The target was a GyrI-like domain-containing protein from Bacteroidota.

Target sequence: MIPSIKLIPYKKLVGLSLNMSFADNKTAELWRSFMPRRKEIANAISNDLYSLQVYSENFFSQFNPTTEFTKWALVEVTDFNEVPEGMQMFTLPEGQYAVFNYRGSSAKGAEVMGYILQEWLPQSGYQLDNRPHFEVLGEKYKNNSDESEEEIWIPIR

Starting minibinder: FNEFLSTISATPEQRKKILEEIKNKPQAISPEFAVFMFAEKNKIKISEKDLKELAEEFVKLQQ

Computed backbone of the complex, before any changes:
């Protein structure tokens, strides 16, 4: 799996967040909270969904599966003038990413993450940058399907 | 992932499988991450003690 290298400007996003860990993953709970309210966001740029993780600087280098990180379910918006009650604003900083086009089910998510972080990254000439990691779930994303396609965005420097 | 860390230690056979799967892999971000991801890939529940001990053993095998 060979990534594209992309430099993107900052993004304005709106959604919900939840603290969790690898040992106590609450991703399903987060999305169950967000998806019924998605259409409350009147100024979404597209139908793309952003699954985003904010990690501490040493999260992976000093890895412990009980260490908490913040996960976000988000959509990109034109501005922050119409943020629904109880939702939060998120500004994704500009920067460089390795972008992997993944085809397969979410059941292989851990295997793909392991490949990227343990095999590709050490041999890439890049280092992780302390910015959010995220996946873009577009029109080809399919829940529980081997035909599902998504983008995996890894912050690099 | 909710039940990945267990209060029950992995069996000797499970621990050996994890170590054999990772001993020839390039060291990536950290030994703990490598152990955790291989245990998860193989559906092996490990305790926090297992994770630390396997990570230490993995480092020794890389030397």
């Amino acid at each position: 799996m060979i990534p594209s290298i992309k430099l993107i400007p900052y993004k304005k996003l709106v959604g919900l967040s939840l603290n969790m860990s690898f040992a106590d993953n609450k991703t399903a709970e987060l999305w169950r909270s967000f998806m019924p309210r998605r259409k409350e966001i009147a100024n979404a740029i597209s139908n793309d969904l952003y699954s985003l993780q904010v990690y501490s600087e040493n999260f992976f280098s000093q890895f412990n599966p009980t260490t908490e990180f913040t996960k976000w379910a988000l959509v990109e918006v034109t501005d922050f003038n119409e943020v629904p009650e109880g939702m939060q604003m998120f500004t994704l900083p500009e920067g460089q990413y390795a972008v992997f086009n993944y085809r397969g089910s979410s059941a292989k998510g851990a295997e793909v993450m392991g490949y990227i972080l343990q095999e590709w990254l050490p041999q890439s000439g890049y280092q992780l940058d302390n910015r959010p990691h995220f996946e873009v779930l577009g029109e080809k994303y399919k829940n529980n399907s081997d035909e599902s396609e998504e983008e995996i965005w890894i912050p690099i420097r | 992932f909710n039940e990945f860390l267990s209060t029950i230690s992995a069996t000797p056979e499970q621990r050996k499988k994890i170590l054999e799967e990772i001993k020839n892999k390039p060291q990536a971000i950290s030994p703990e991450f490598a152990v955790f991801m291989f245990a998860e890939k193989n559906k092996i529940k490990i305790s926090e003690k297992d994770l630390k001990e396997l990570a230490e053993e993995f480092v020794k095998l890389q030397q």

All structures and binding outcomes here were predicted by computer rather than measured.

## Mutant 1: E48→M

Binder E48, in helix 3, only grazed target N64. After E48→M, the binder was predicted to bind tighter, and this became the current lead. The methionine rested against target P65, whose nonpolar ring probably suited it better than a carboxylate.

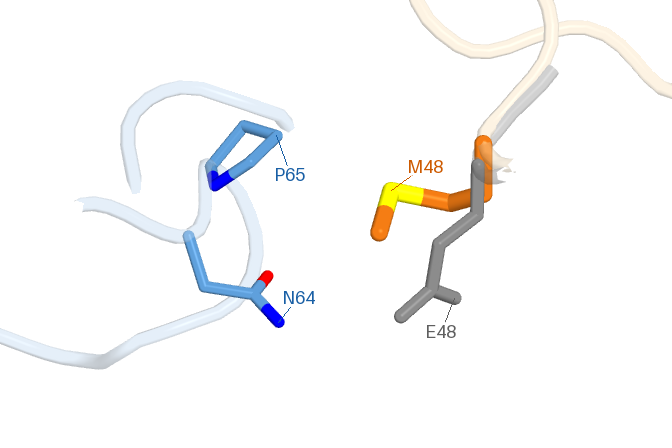
E48→M, with the old side chain in gray, the new one in orange and target N64 and P65 in blue. Only one of the repeated predictions is pictured each time, with dashes for its possible hydrogen bonds; a bond that most other predictions lack is treated as absent in the text.

## Mutant 2: N2→F and P26→M

In the binder's loops, N2 lightly touched target A23 and D24, and P26 brushed target Q118. With both mutations, the modelled hold on the target loosened, so neither was kept. The complex could not be modelled reliably, leaving the cause unknown.

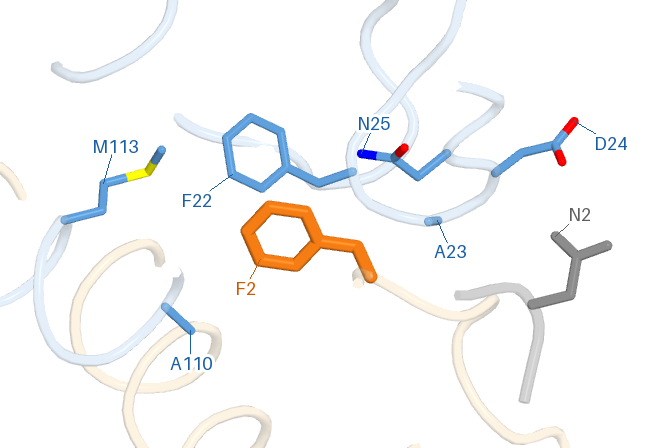
N2→F overlaid on the earlier design's pose, near target F22, A23, D24 and N25.

## Mutant 3: L5→F and A28→K

Binder loop residue L5 lay against target A23 and P65, and loop residue A28 against target Q118 and P122. Upon mutation of both, the complex was predicted to form less readily, and the pair was dropped. F5 kept the leucine's partners, while K28 retained only P122. Losing Q118 may have mattered, though either larger side chain could have fitted poorly.

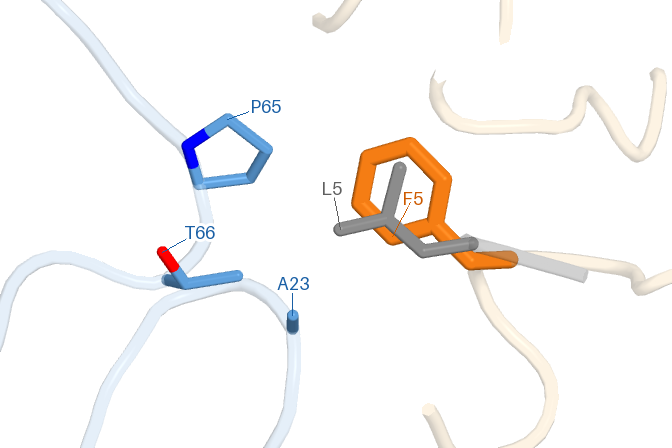
L5→F beside target A23, P65 and T66.

## Mutant 4: E40→M

Binder E40, in helix 2, just reached target A110. E40→M rendered the binder neither more nor less potent in predicted binding, so the current lead stood. Methionine made fuller contact with A110, apparently too small a gain to matter here.

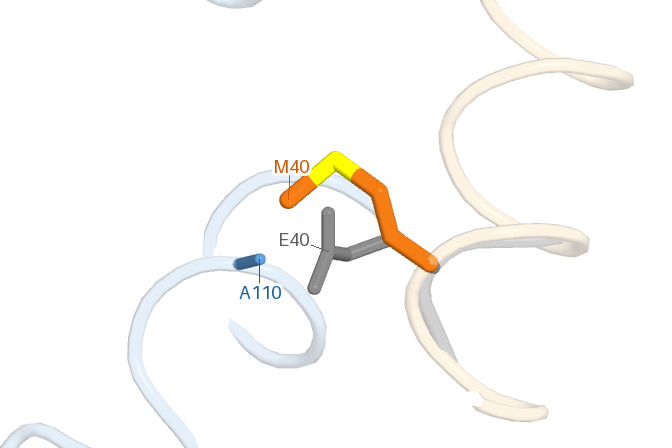
E40→M next to target A110.

## Mutant 5: I29→L

The binder's loop residue I29 sat against target F60 and L117. After I29→L, tighter binding was predicted, and the mutation was carried forward. Leucine had the same partners, so the contacts alone did not explain the gain. Moving the branch farther from the backbone may have eased the fit against this hydrophobic patch.

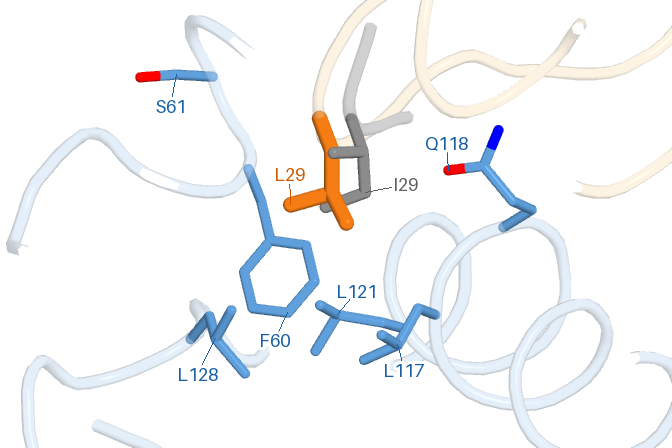
I29→L among target F60, L117, L121 and L128.

## Mutant 6: K25→W and E32→I

Binder K25, in a loop, formed a salt bridge with target E119, while E32 in helix 2 leaned on target F63. With the two mutations, the computed hold loosened sharply, and both were discarded.

W25 met target Q118 in place of the salt bridge, I32 only skimmed target F63 and P65, and binder A28 lost target P122. Giving up both a charge pair and close packing probably did the damage, but the shares could not be separated.

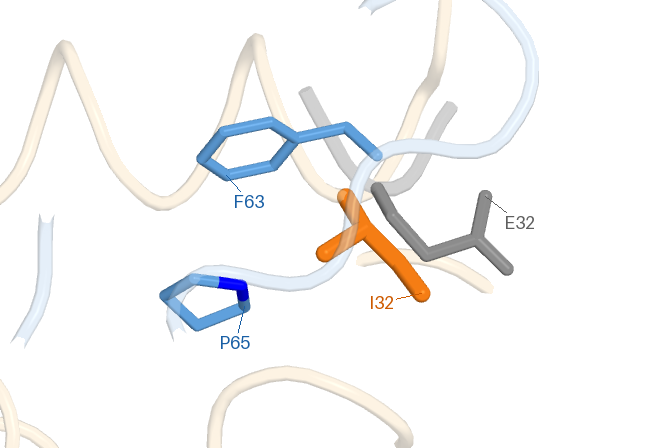
E32→I with target F63 and P65.

## Mutant 7: A28→S

In the current lead, A28 rested on target P122. Upon A28→S, the complex was expected to form less readily, so alanine stayed. Serine found no stable partner, which suggested that a plain methyl group suited the proline ring better than a hydroxyl did.

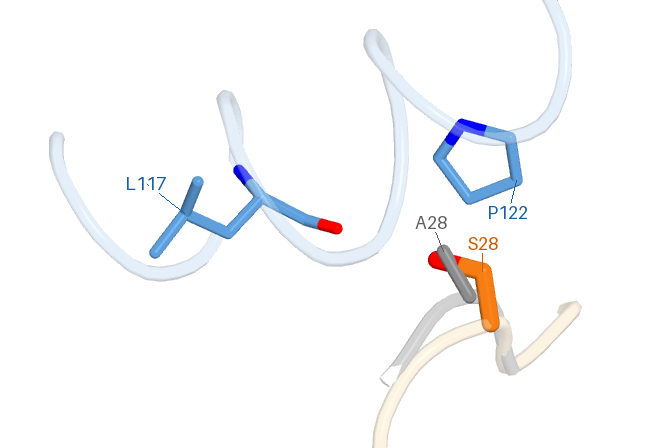
A28→S near target L117 and P122.

## Mutant 8: Q27→I and E40→M

Binder loop residue Q27 had no lasting contact with the target, and E40 still only grazed target A110. Together the mutations rendered the binder more potent in predicted binding, and both entered the current lead.

M40 settled against A110, while I27 remained without a steady partner. Since E40→M alone had been neutral on an earlier lead, I27 or the combination probably mattered, perhaps through the shape of the loop. The contacts did not settle it.

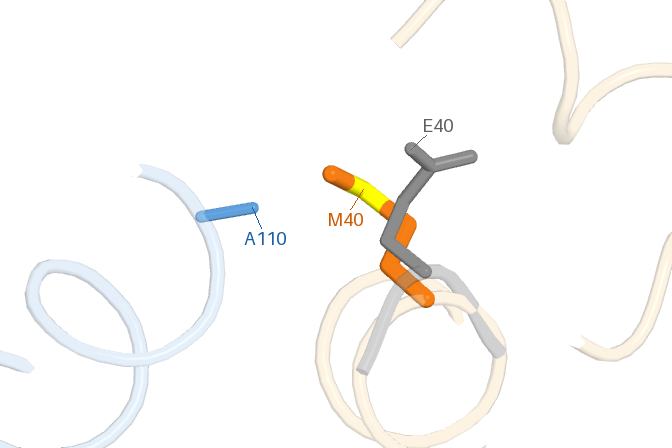
E40→M beside target A110.

## Mutant 9: A28→R and F36→I

Binder A28 touched target Q118 and P122, and F36 in helix 2 nestled among target F22, F63 and P65. After the double mutation, the binder was predicted to bind far more loosely, and the current lead stood. No trustworthy structure emerged. Arginine may have crowded a small site, or isoleucine may have failed to replace the aromatic ring.

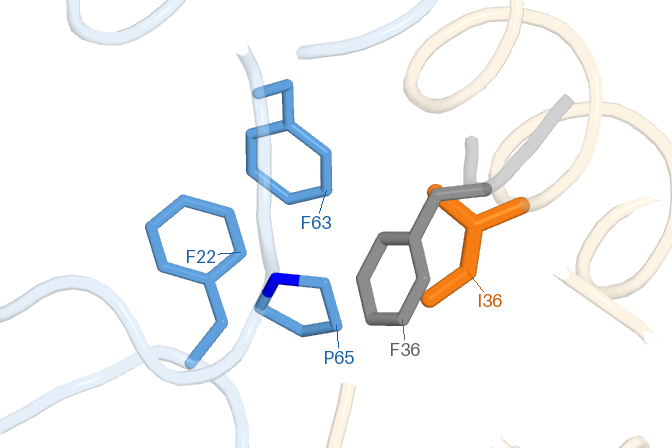
F36→I with target F22, F63 and P65.

## Mutant 10: S30→W

Binder loop residue S30 hydrogen-bonded to the backbone of target F60 and touched target S61. With S30→W, the predicted hold weakened, so serine was retained.

Tryptophan reached target F60, S61 and L128 without making that bond. Binder F33 gained target F22, but A28 lost target Q118 and P122, and L29 lost target F60. The bulky ring seemed to have displaced its own loop.

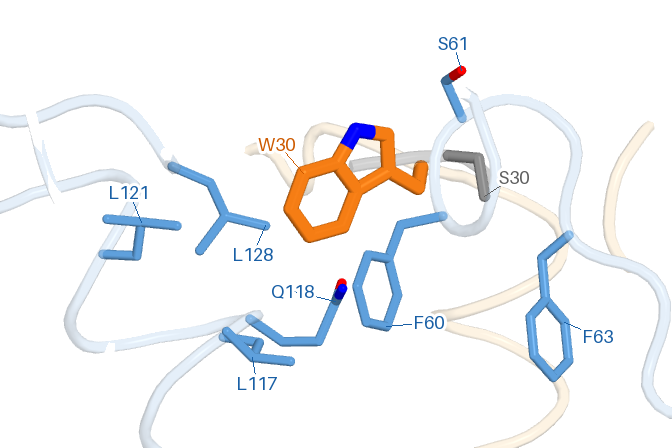
S30→W amid target F60, S61, F63 and L128.

## Mutant 11: N2→S

By now, binder N2 lay against target A23. Upon N2→S, the modelled complex formed about as readily, and the mutation was not adopted. Serine only brushed target F22 and A23, suggesting that the asparagine's contact was worth little.

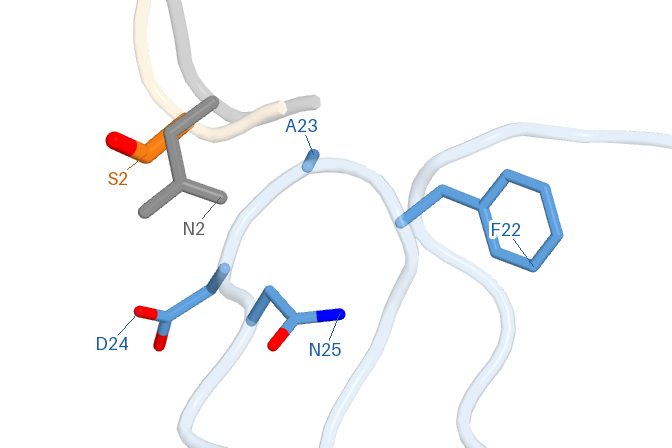
N2→S near target F22, A23, D24 and N25.

## Mutant 12: N2→F

The same binder asparagine, against target A23, was next replaced by phenylalanine. N2→F left predicted binding potency about the same, and N2 stayed. The ring made only glancing contact with target F22. This tolerance hinted that P26→M had been the problem in mutant 2, although the current lead had changed since then.

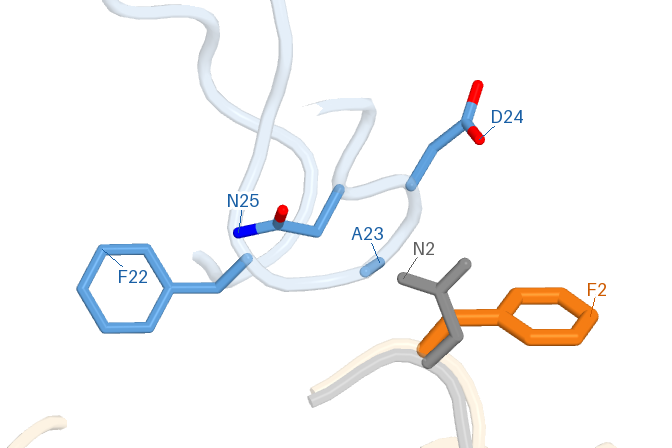
N2→F near target F22, A23, D24 and N25.

## Mutant 13: L29→G

Binder L29 was seated against target F60, L117 and L128. After L29→G, much looser binding was predicted, and leucine was kept. Glycine scarcely reached target F60 and S61. New backbone hydrogen bonds, from binder A28 to target Q118 and binder S30 to target F60, apparently could not offset the lost hydrophobic packing and a floppier loop.

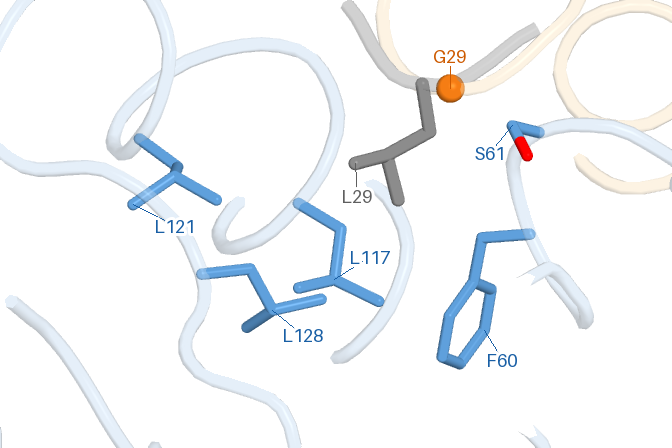
L29→G among target F60, S61, L117 and L128.

## Mutant 14: L51→F

Binder L51, in helix 3, contacted target P65. With L51→F, the computed hold loosened, and the mutant was set aside. Phenylalanine kept P65 and added target F63, so the contacts offered no clear explanation. The ring may have crowded a patch that binder F36 already occupied.

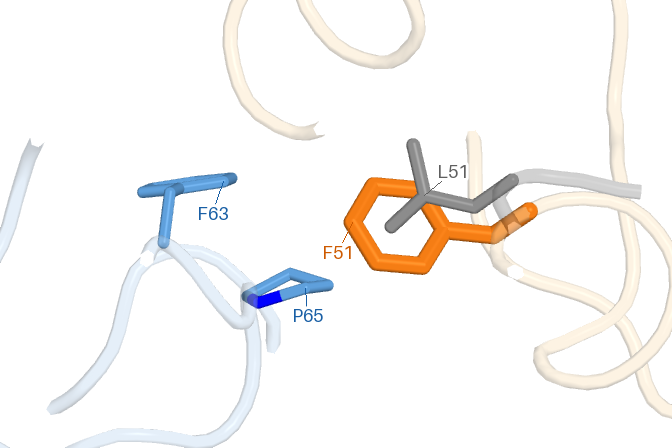
L51→F beside target F63 and P65.

## Mutant 15: M48→L

Binder M48 also rested on target P65. Upon M48→L, the complex was predicted to form about as readily, and methionine remained. Leucine made the same contact, so either aliphatic side chain seemed able to cover the proline.

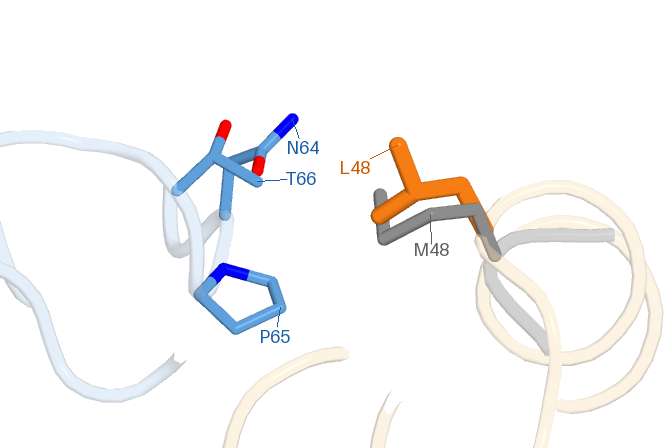
M48→L next to target N64, P65 and T66.

## Mutant 16: F1→Y and F33→A

The binder's N-terminal F1 skimmed target N25 and A110, whereas F33 in helix 2 engaged target F60, F63, M113, L117 and Q118. The pair rendered the binder less potent in predicted binding and was not kept.

Y1 brushed target A23 and T66, and A33 retained only F63. Binder M37 traded target A110 for F60 and Q118, perhaps partly filling the vacated space. Removing the F33 ring was the likelier cause, though it was never tested alone.

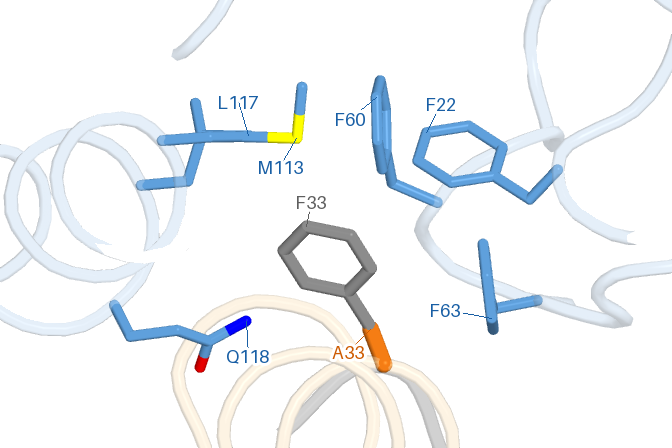
F33→A among target F60, F63, M113, L117 and Q118.

## Mutant 17: F1→M and F4→Y

Binder F1 again only grazed target N25 and A110, and F4, in the same loop, had no consistent target contact. After both mutations, the binder was predicted to bind tighter and became the current lead.

M1 lightly touched target A23, and Y4 had no steady partner. Elsewhere, binder I27 gained a backbone hydrogen bond to target Q118, and F33 exchanged target M113 for F22. The benefit may thus have been indirect, and neither mutation could be credited alone.

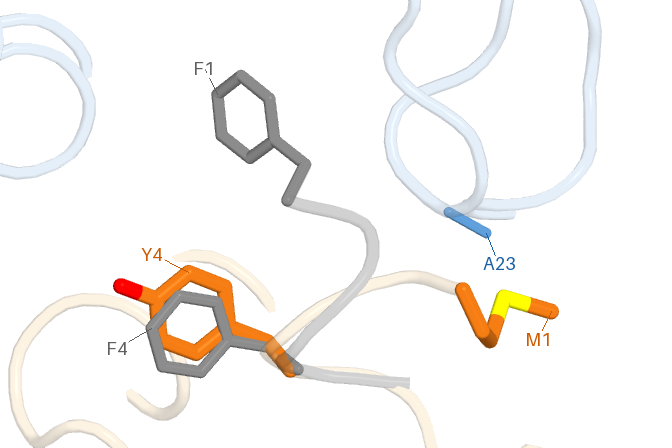
F1→M and F4→Y near target A23, with the old binder overlaid on the new pose.

## The final design

Mutant 17 was the best overall, carrying F1→M, F4→Y, Q27→I, I29→L, E40→M and E48→M. Its predicted binding was far better than the starting design's, and its interface was modelled with confidence.

Final sequence: MNEYLSTISATPEQRKKILEEIKNKPIALSPEFAVFMFAMKNKIKISMKDLKELAEEFVKLQQ

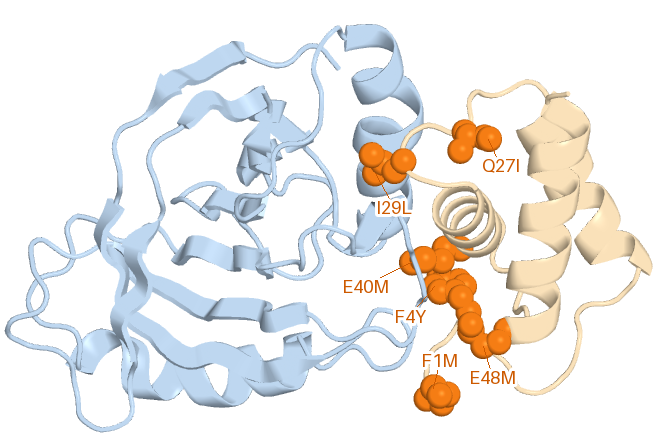
The final complex, with the target in pale blue, the binder in pale orange and the side chains that differ from the start as orange spheres.

## What the predictions favored

The predictions favored a mostly hydrophobic interface. Binder position 29 did best with leucine against target F60, L117 and L128. Aromatic F33 and F36 covered target F22 and F63 and looked worth preserving, though each was only changed as part of a pair. Target P65 was best served by methionine or leucine at binder position 48, and by leucine rather than phenylalanine at 51.

Around that core, the favored designs kept a small nonpolar A28, a serine at 30 bonding to the backbone of target F60, and the pair of K25 bridging to target E119 and E32 lying on target F63. Binder position 2 was tolerant, while changes at 1, 4, 27 and 40 were only seen to help in pairs.

The predictions argued against glycine at binder position 29, polar or long charged residues at 28, and bulky rings at 30 or 51, even where those rings reached more of the target.